User: The target is low molecular weight protein arginine phosphatase from a Syntrophomonadaceae bacterium.

Target sequence: MKKLLFVCSGNTCRSPMAKVIFQQLLSDKNNINITADSAGLFTSPGLPASDSAIRVMFDMGLDLSSHSSQVINESLMTEADLVLTMTREQRLYLAGQFPKKEYKIFTLGQFIGQTDRDIEDPYGRSLEMYRKSSQEIKEILIKVMNKLLDDKTAD

Starting binder: DRRELRRLFDEAQALFIEMERAHRRGRFDEFRQLLARAEALQARVDRFDDDADVRKLKFALGFIFRRLRALIRAHEREERERERRRRR

Co-folded model of the target and the binder:
């Protein structure tokens, strides 16, 4: 079983959305071999997702209302097979904190070969900005999914 | 020193949580008092020289302060709209 960990700074906006979007993509493929979780670099445990993130996910048919933030730690980093951050700065920070685990830490964009592609923080901005962020995340995650599942058909 | 920056990071994180809570509940007087603390905290952080050993903690502080500024702008907008309604 492969475990993906999505990381942003607060674990209330971007990484919670990435988690539930990816869980839906896995479910659509009937995949039982991959799981997803999320965490934050600079947060407290037990915070809900932002109201705008919850609303945008609801509009996409996804339930983020039960999200509870968690702080990145050694256990999460050890258990994860792949760690995907929303920005290059977050990746650099995380790699510095866990240097022996750098080999499994990428940004979303880096993992799909688009190294300059960061997901901007929508916090404090309009609902439309959250929607745009979620659409960008979904676009990349479809490619992440295809990369992770591509073994027999890609040759 | 790095220990002091870590204490400042913990203070900034706690302060952000308190300010966000006050904002959601429309507690404008409480938010204003917390804002003064945020300004004092920023001044303490600004006294640290940039160097490679503390850059990671300054990145974390930078994130928190960017969100604090966004929250302050949102709060001020709501305060102005509340005042407009009361004048009618």
């Amino acid at each position: 079983m492969k475990k993906l960990l999505f990381v942003c700074s607060g674990n209330t906006c971007r990484s919670p959305m990435a988690k539930v979007i990816f869980q839906q993509l896995l479910s659509d493929k009937n995949n039982i071999n991959i799981t997803a979780d999320s965490a934050g670099l600079f947060t407290s445990p037990g915070l809900p997702a932002s109201d705008s993130a919850i609303r945008v996910m609801f509009d996409m048919g996804l339930d983020l209302s039960s999200h509870s933030s968690q702080v990145i730690n050694e256990s999460l980093m050890t258990e994860a097979d792949l760690v995907l951050t929303m920005t290059r700065e977050q990746r650099l920070y995380l790699a510095g904190q866990f240097p022996k685990k750098e080999y499994k830490i990428f940004t979303l964009g880096q993992f799909i070969g688009q190294t300059d592609r960061d997901i901007e923080d929508p916090y404090g901005r309009s609902l439309e900005m959250y929607r745009k962020s979620s659409q960008e995340i979904k676009e990349i995650l479809i490619k992440v999914m295809n990369k992770l599942l591509d073994d027999k058909t890609a040759d | 020193d790095r220990r002091e920056l870590r204490r400042l990071f913990d203070e900034a994180q706690a302060l952000f949580i308190e300010m966000e809570r006050a904002h959601r509940r429309g507690r404008f007087d409480e938010f204003r008092q917390l804002l003064a603390r945020a300004e004092a905290l920023q001044a303490r952080v600004d006294r640290f020289d940039d160097d490679a050993d503390v850059r990671k903690l300054k990145f974390a502080l930078g994130f928190i302060f960017r969100r604090l500024r966004a929250l302050i702008r949102a709060h001020e907008r709501e305060e102005r709209e509340r005042e407009r309604r009361r004048r009618r």

Expert: All structures and outcomes here are computed predictions, unverified by measurement.

User: How would you characterise the impact of K56F+F59N+F63H+A70S on the bound state?

Expert: It is predicted to be greatly destabilised, so the starting design remains the incumbent. There, binder Phe59 and Phe63 both lie against target Phe42, Lys56 meets target Tyr93, and Ala70 grazes the surface. The variant has no reliable pose, perhaps because polar replacements for both phenylalanines sacrifice hydrophobic packing.

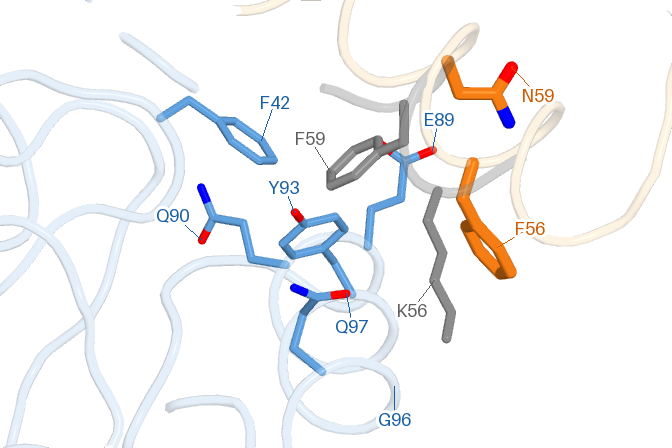
K56F and F59N are overlaid on the earlier pose, with old side chains gray, new ones orange, and target residues, including Phe42 and Tyr93, blue. Here and below, any dashes link polar atoms that lie close in one sampled model; some don't hold up in repeat predictions, and the text doesn't count them.

User: After E20K, does the binder bind more or less avidly?

Expert: Far more avidly, by prediction, and this becomes the incumbent. Binder Glu20 hydrogen-bonds to target Tyr123, whereas Lys20 rests against target Leu47. Binder Phe16 also shifts from the target's Tyr123 to its Phe42 and Thr43, so the gain may come from reseating the first helix.

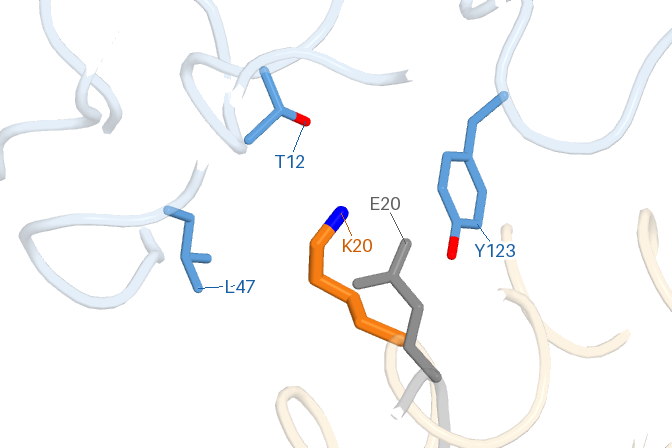
E20K is shown with target Thr12, Leu47 and Tyr123.

User: Could R24H+F63P+R67E+A74S boost binding?

Expert: No, predicted binding falls sharply, and no dependable pose emerges. In the incumbent, binder Phe63 covers target Ser9, Gly10 and Phe42, and Arg67 forms a salt bridge with target Asp121; the other two positions make little contact. Proline may disrupt the third helix, though this round cannot isolate it.

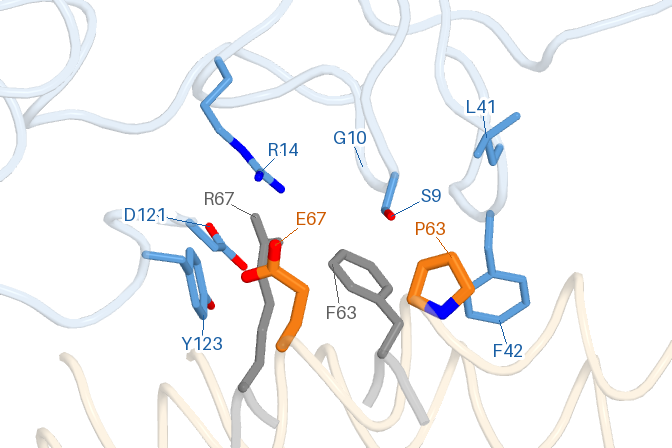
R67E and F63P are overlaid on the earlier pose near target Phe42 and Asp121.

User: Would R67Q+L71V+R73E make a stronger or weaker candidate?

Expert: Stronger, the predictions suggest, and all three mutations carry forward. Binder Arg67 pairs with target Asp121 but sits near the target's positive Arg14. Neutral Gln67 hydrogen-bonds to that aspartate, plausibly keeping the link without the repulsion. Binder Val71 touches target Tyr123 as leucine does, while position 73 has no stable contact either way.

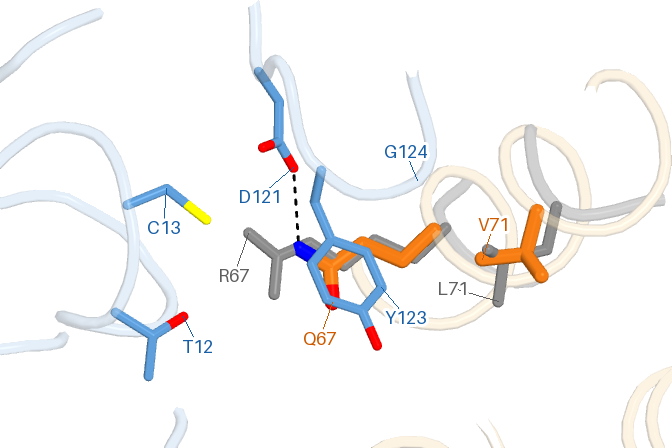
R67Q and L71V appear with target Asp121 and Tyr123.

User: Is complex formation favoured or disfavoured by F9P+F16Q+R66N+A70M?

Expert: Strongly disfavoured in the model, which cannot place the variant reliably. The mutations remove two binder rings from target Phe42, eliminate binder Arg66, the salt-bridge partner of target Glu89, and enlarge the lightly contacting binder Ala70. Any of these could hurt, as could proline in the first helix.

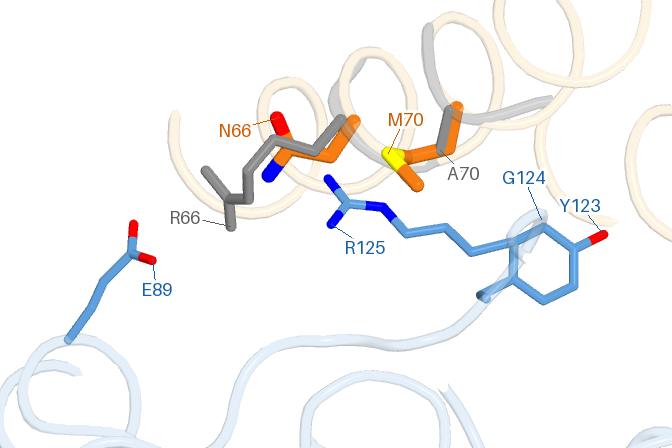
A70M and R66N are overlaid on the earlier pose near target Glu89 and Tyr123.

User: What does R44E+K56A+V71L do to the bound state?

Expert: It is predicted to be greatly destabilised. Binder Ala56 still meets target Tyr93, position 71 moves from target Tyr123 to Gly124, and binder position 44 stays off the interface. Binder Gln13 and Ile17 lose their packing against target Phe42 and Ser44, respectively. These modest changes do not readily explain so large a drop.

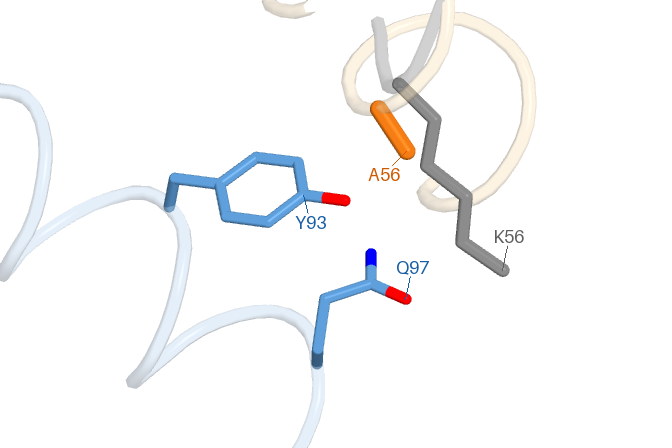
K56A is shown with target Tyr93 and Gln97.

User: After F16A+K20I+R24H+F59D, is binding more or less avid?

Expert: Much less avid, as modelled, with no trustworthy pose. The incumbent's Phe16 lies on target Phe42 and Thr43, its Lys20 meets target Tyr123, and its Arg24 skims target Pro48. Binder Phe59 sits among target Ser9, Leu41, Glu89 and Tyr93, where aspartate would probably lose packing and repel the glutamate.

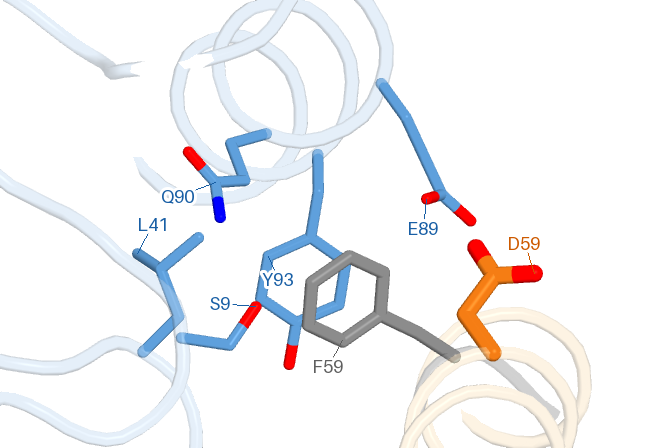
F59D is overlaid on the earlier pose near target Leu41, Glu89 and Tyr93.

User: Could I17S+Q67V+A74L strengthen binding?

Expert: No, it is expected to reduce binding severely, and the pose is uncertain. Valine cannot reproduce the hydrogen bond from binder Gln67 to target Asp121, which may matter. However, the round also shrinks binder Ile17, which contacts target Ser44, and enlarges Ala74 beside target Gly124.

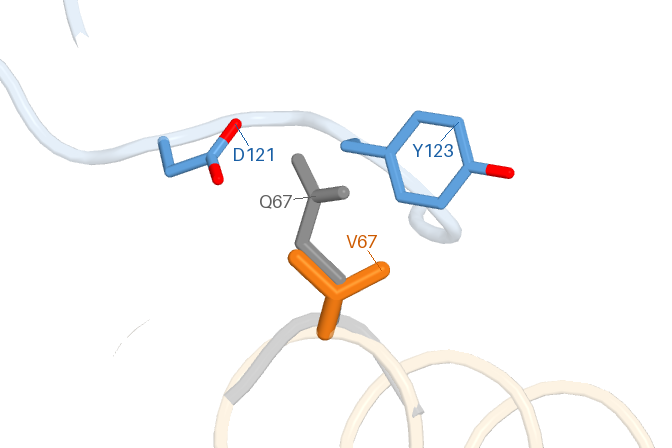
Q67V is overlaid on the earlier pose with target Asp121 and Tyr123.

User: Would A12N+K56R+A60Q+V71S be a stronger or weaker candidate?

Expert: Weaker, by prediction. Binder Gln60 gains a hydrogen bond to target Tyr93, which Arg56 still touches, and Gln13 gains one to target Ser44. But binder positions 9, 12 and 13 lose packing on target Phe42, and Ser71 hardly reaches target Tyr123. The new polar bonds apparently fail to repay the lost coverage of these rings.

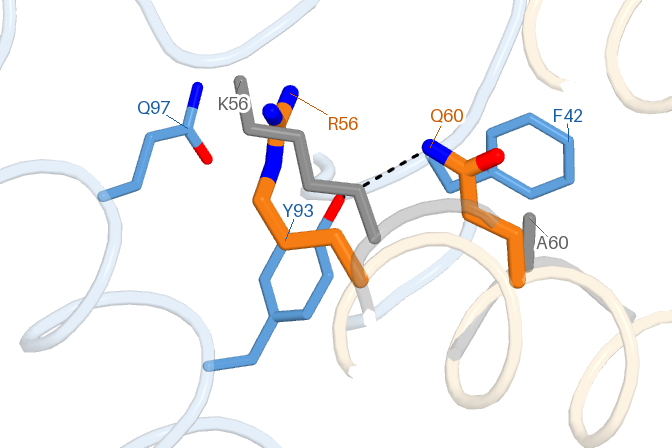
K56R and A60Q appear with target Phe42, Tyr93 and Gln97.

User: Does R44E+F63V+A74Q favour or disfavour complex formation?

Expert: It strongly disfavours it in the model. Binder Val63 keeps target Phe42 but loses the phenylalanine's reach to target Ser9 and Gly10. Binder Gln74 settles against target Gly124, and Lys20 gains a hydrogen bond to target Thr12. The smaller side chain at 63 may be costly, although R44E, without any stable contact, now features in two large losses.

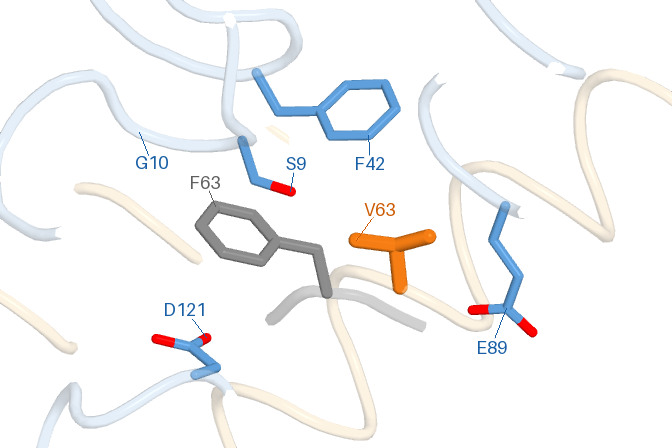
F63V is shown with target Ser9, Gly10 and Phe42.

User: How does Q13L+D51S+F63V+A74Q affect the bound state?

Expert: It is predicted to be stabilised, making this the incumbent. Binder Leu13 trades glutamine's hydrogen bond to the target Thr43 backbone for packing across target Phe42, Thr43 and Ser44. Binder Val63 touches target Ser9 and Phe42, Gln74 reaches target Arg125 and Ser126, and Ser51, in a binder loop, makes no lasting contact.

F63V+A74Q also occurs in the previous round, so the difference lies in adding Q13L+D51S or omitting R44E. Leucine's broader packing is a plausible contributor.

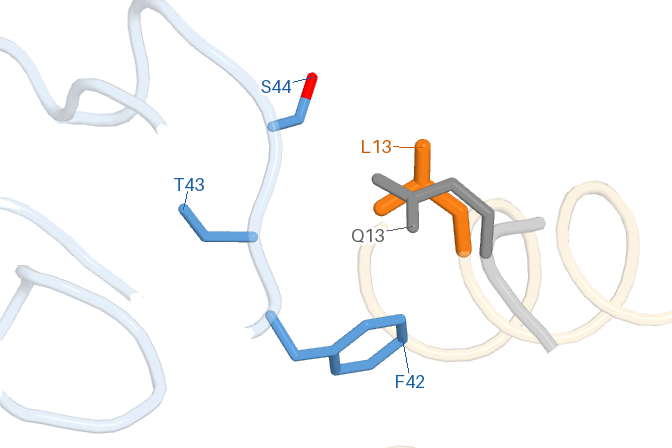
Q13L appears with target Phe42, Thr43 and Ser44.

User: After F9V+L13F+F16Y+A60G, does the binder hold on more or less avidly?

Expert: Far less avidly, the model suggests. All four positions contact target Phe42 in the incumbent. The variant adopts a different pose around target Phe58, with binder Tyr16 hydrogen-bonding to target Asp63 and Ser65. Changing so much of the pocket for target Phe42 at once probably spoils its fit.

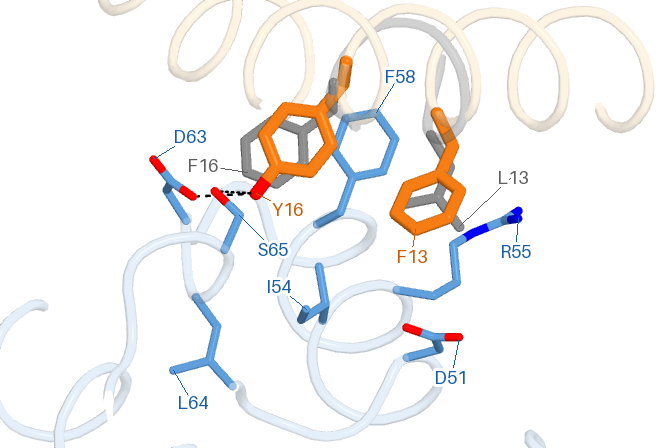
F16Y and L13F appear near target Phe58, Asp63 and Ser65, with the old binder overlaid on the new pose.

User: Could R6A+D10A+M19K+K56A boost binding?

Expert: No, predicted binding stays about level, and the incumbent stands. Binder positions 6 and 10 have no persistent contacts. Lys19 adds a hydrogen bond to target Tyr123, which methionine only rests against, while Ala56 largely gives up target Tyr93 and Gln97. These effects may cancel, or each may be small.

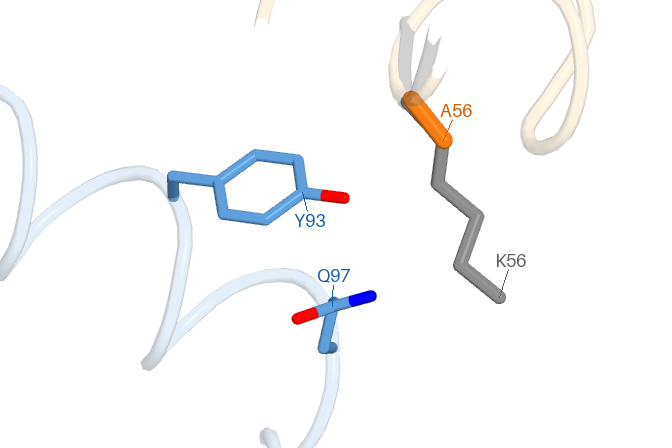
K56A is drawn beside target Tyr93 and Gln97.

User: Would F9Y+A40G+A60G be a stronger or weaker candidate?

Expert: Neither; it is computed to be roughly equivalent and is not kept. Binder Tyr9 preserves the aromatic contact with target Phe42, Gly60 only brushes that ring, and position 40 stays off the interface. Binder Leu13, Lys56 and Val63 each shed some contact without evident cost. A60G is tolerated here, so it alone is unlikely to explain the earlier change of pose.

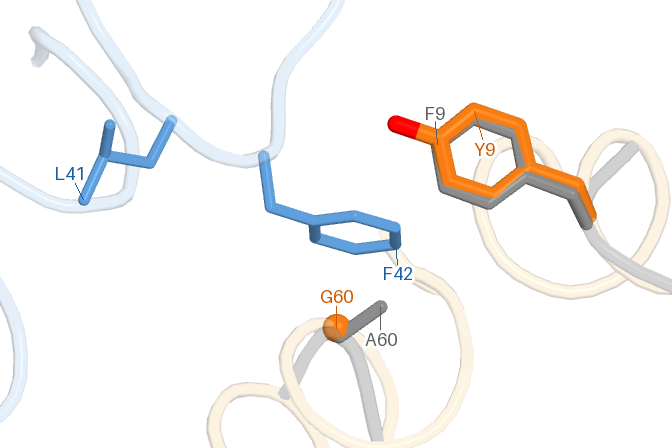
F9Y and A60G appear with target Leu41 and Phe42.

User: Is complex formation favoured or disfavoured by I17L?

Expert: Neither; predicted formation is essentially unaffected, so the binder keeps Ile17. Leucine retains the contact with target Ser44 and adds target Leu47, while binder Leu13 loses that serine. Either hydrophobic side chain seems to serve.

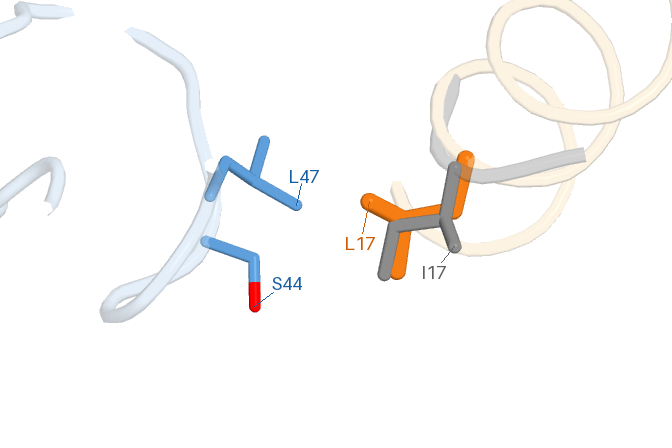
I17L is shown with target Ser44 and Leu47.

User: Which design comes out best overall?

Expert: The one carrying Q13L+E20K+D51S+F63V+R67Q+L71V+R73E+A74Q. It is predicted to bind far better than the start, with a confidently modelled interface.

Its sequence: DRRELRRLFDEALALFIEMKRAHRRGRFDEFRQLLARAEALQARVDRFDDSADVRKLKFALGVIFRQLRAVIEQHEREERERERRRRR

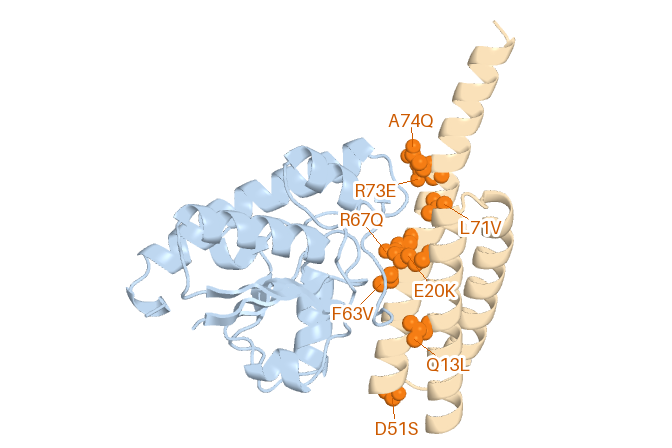
The whole complex shows the target in pale blue, the binder in pale orange, and side chains changed from the start as orange spheres.

User: What does this target want from a binder?

Expert: The predictions favour a hydrophobic pocket around target Phe42, built from binder Phe9, Ala12, Leu13 and Phe16 on the first helix and Phe59, Ala60, Val63 and Ile64 on the third. Tyrosine appears acceptable at binder position 9, and leucine at nearby 17. Target Tyr123 is a second anchor, covered by binder Met19, Lys20, His23, Gln67 and Val71.

Lysine over glutamate at binder position 20 is the only gain traced to a single mutation. The favoured design also gives the target's acidic residues polar partners: neutral Gln67 for target Asp121, Arg66 for target Glu89, and Arg24 for target Asp51.

On the less direct evidence of combined mutations, the predictions favour avoiding prolines in the contact helices, small or polar replacements for binder Phe16 and Phe59, glutamate at binder position 44, and loss of the hydrogen bond from position 67.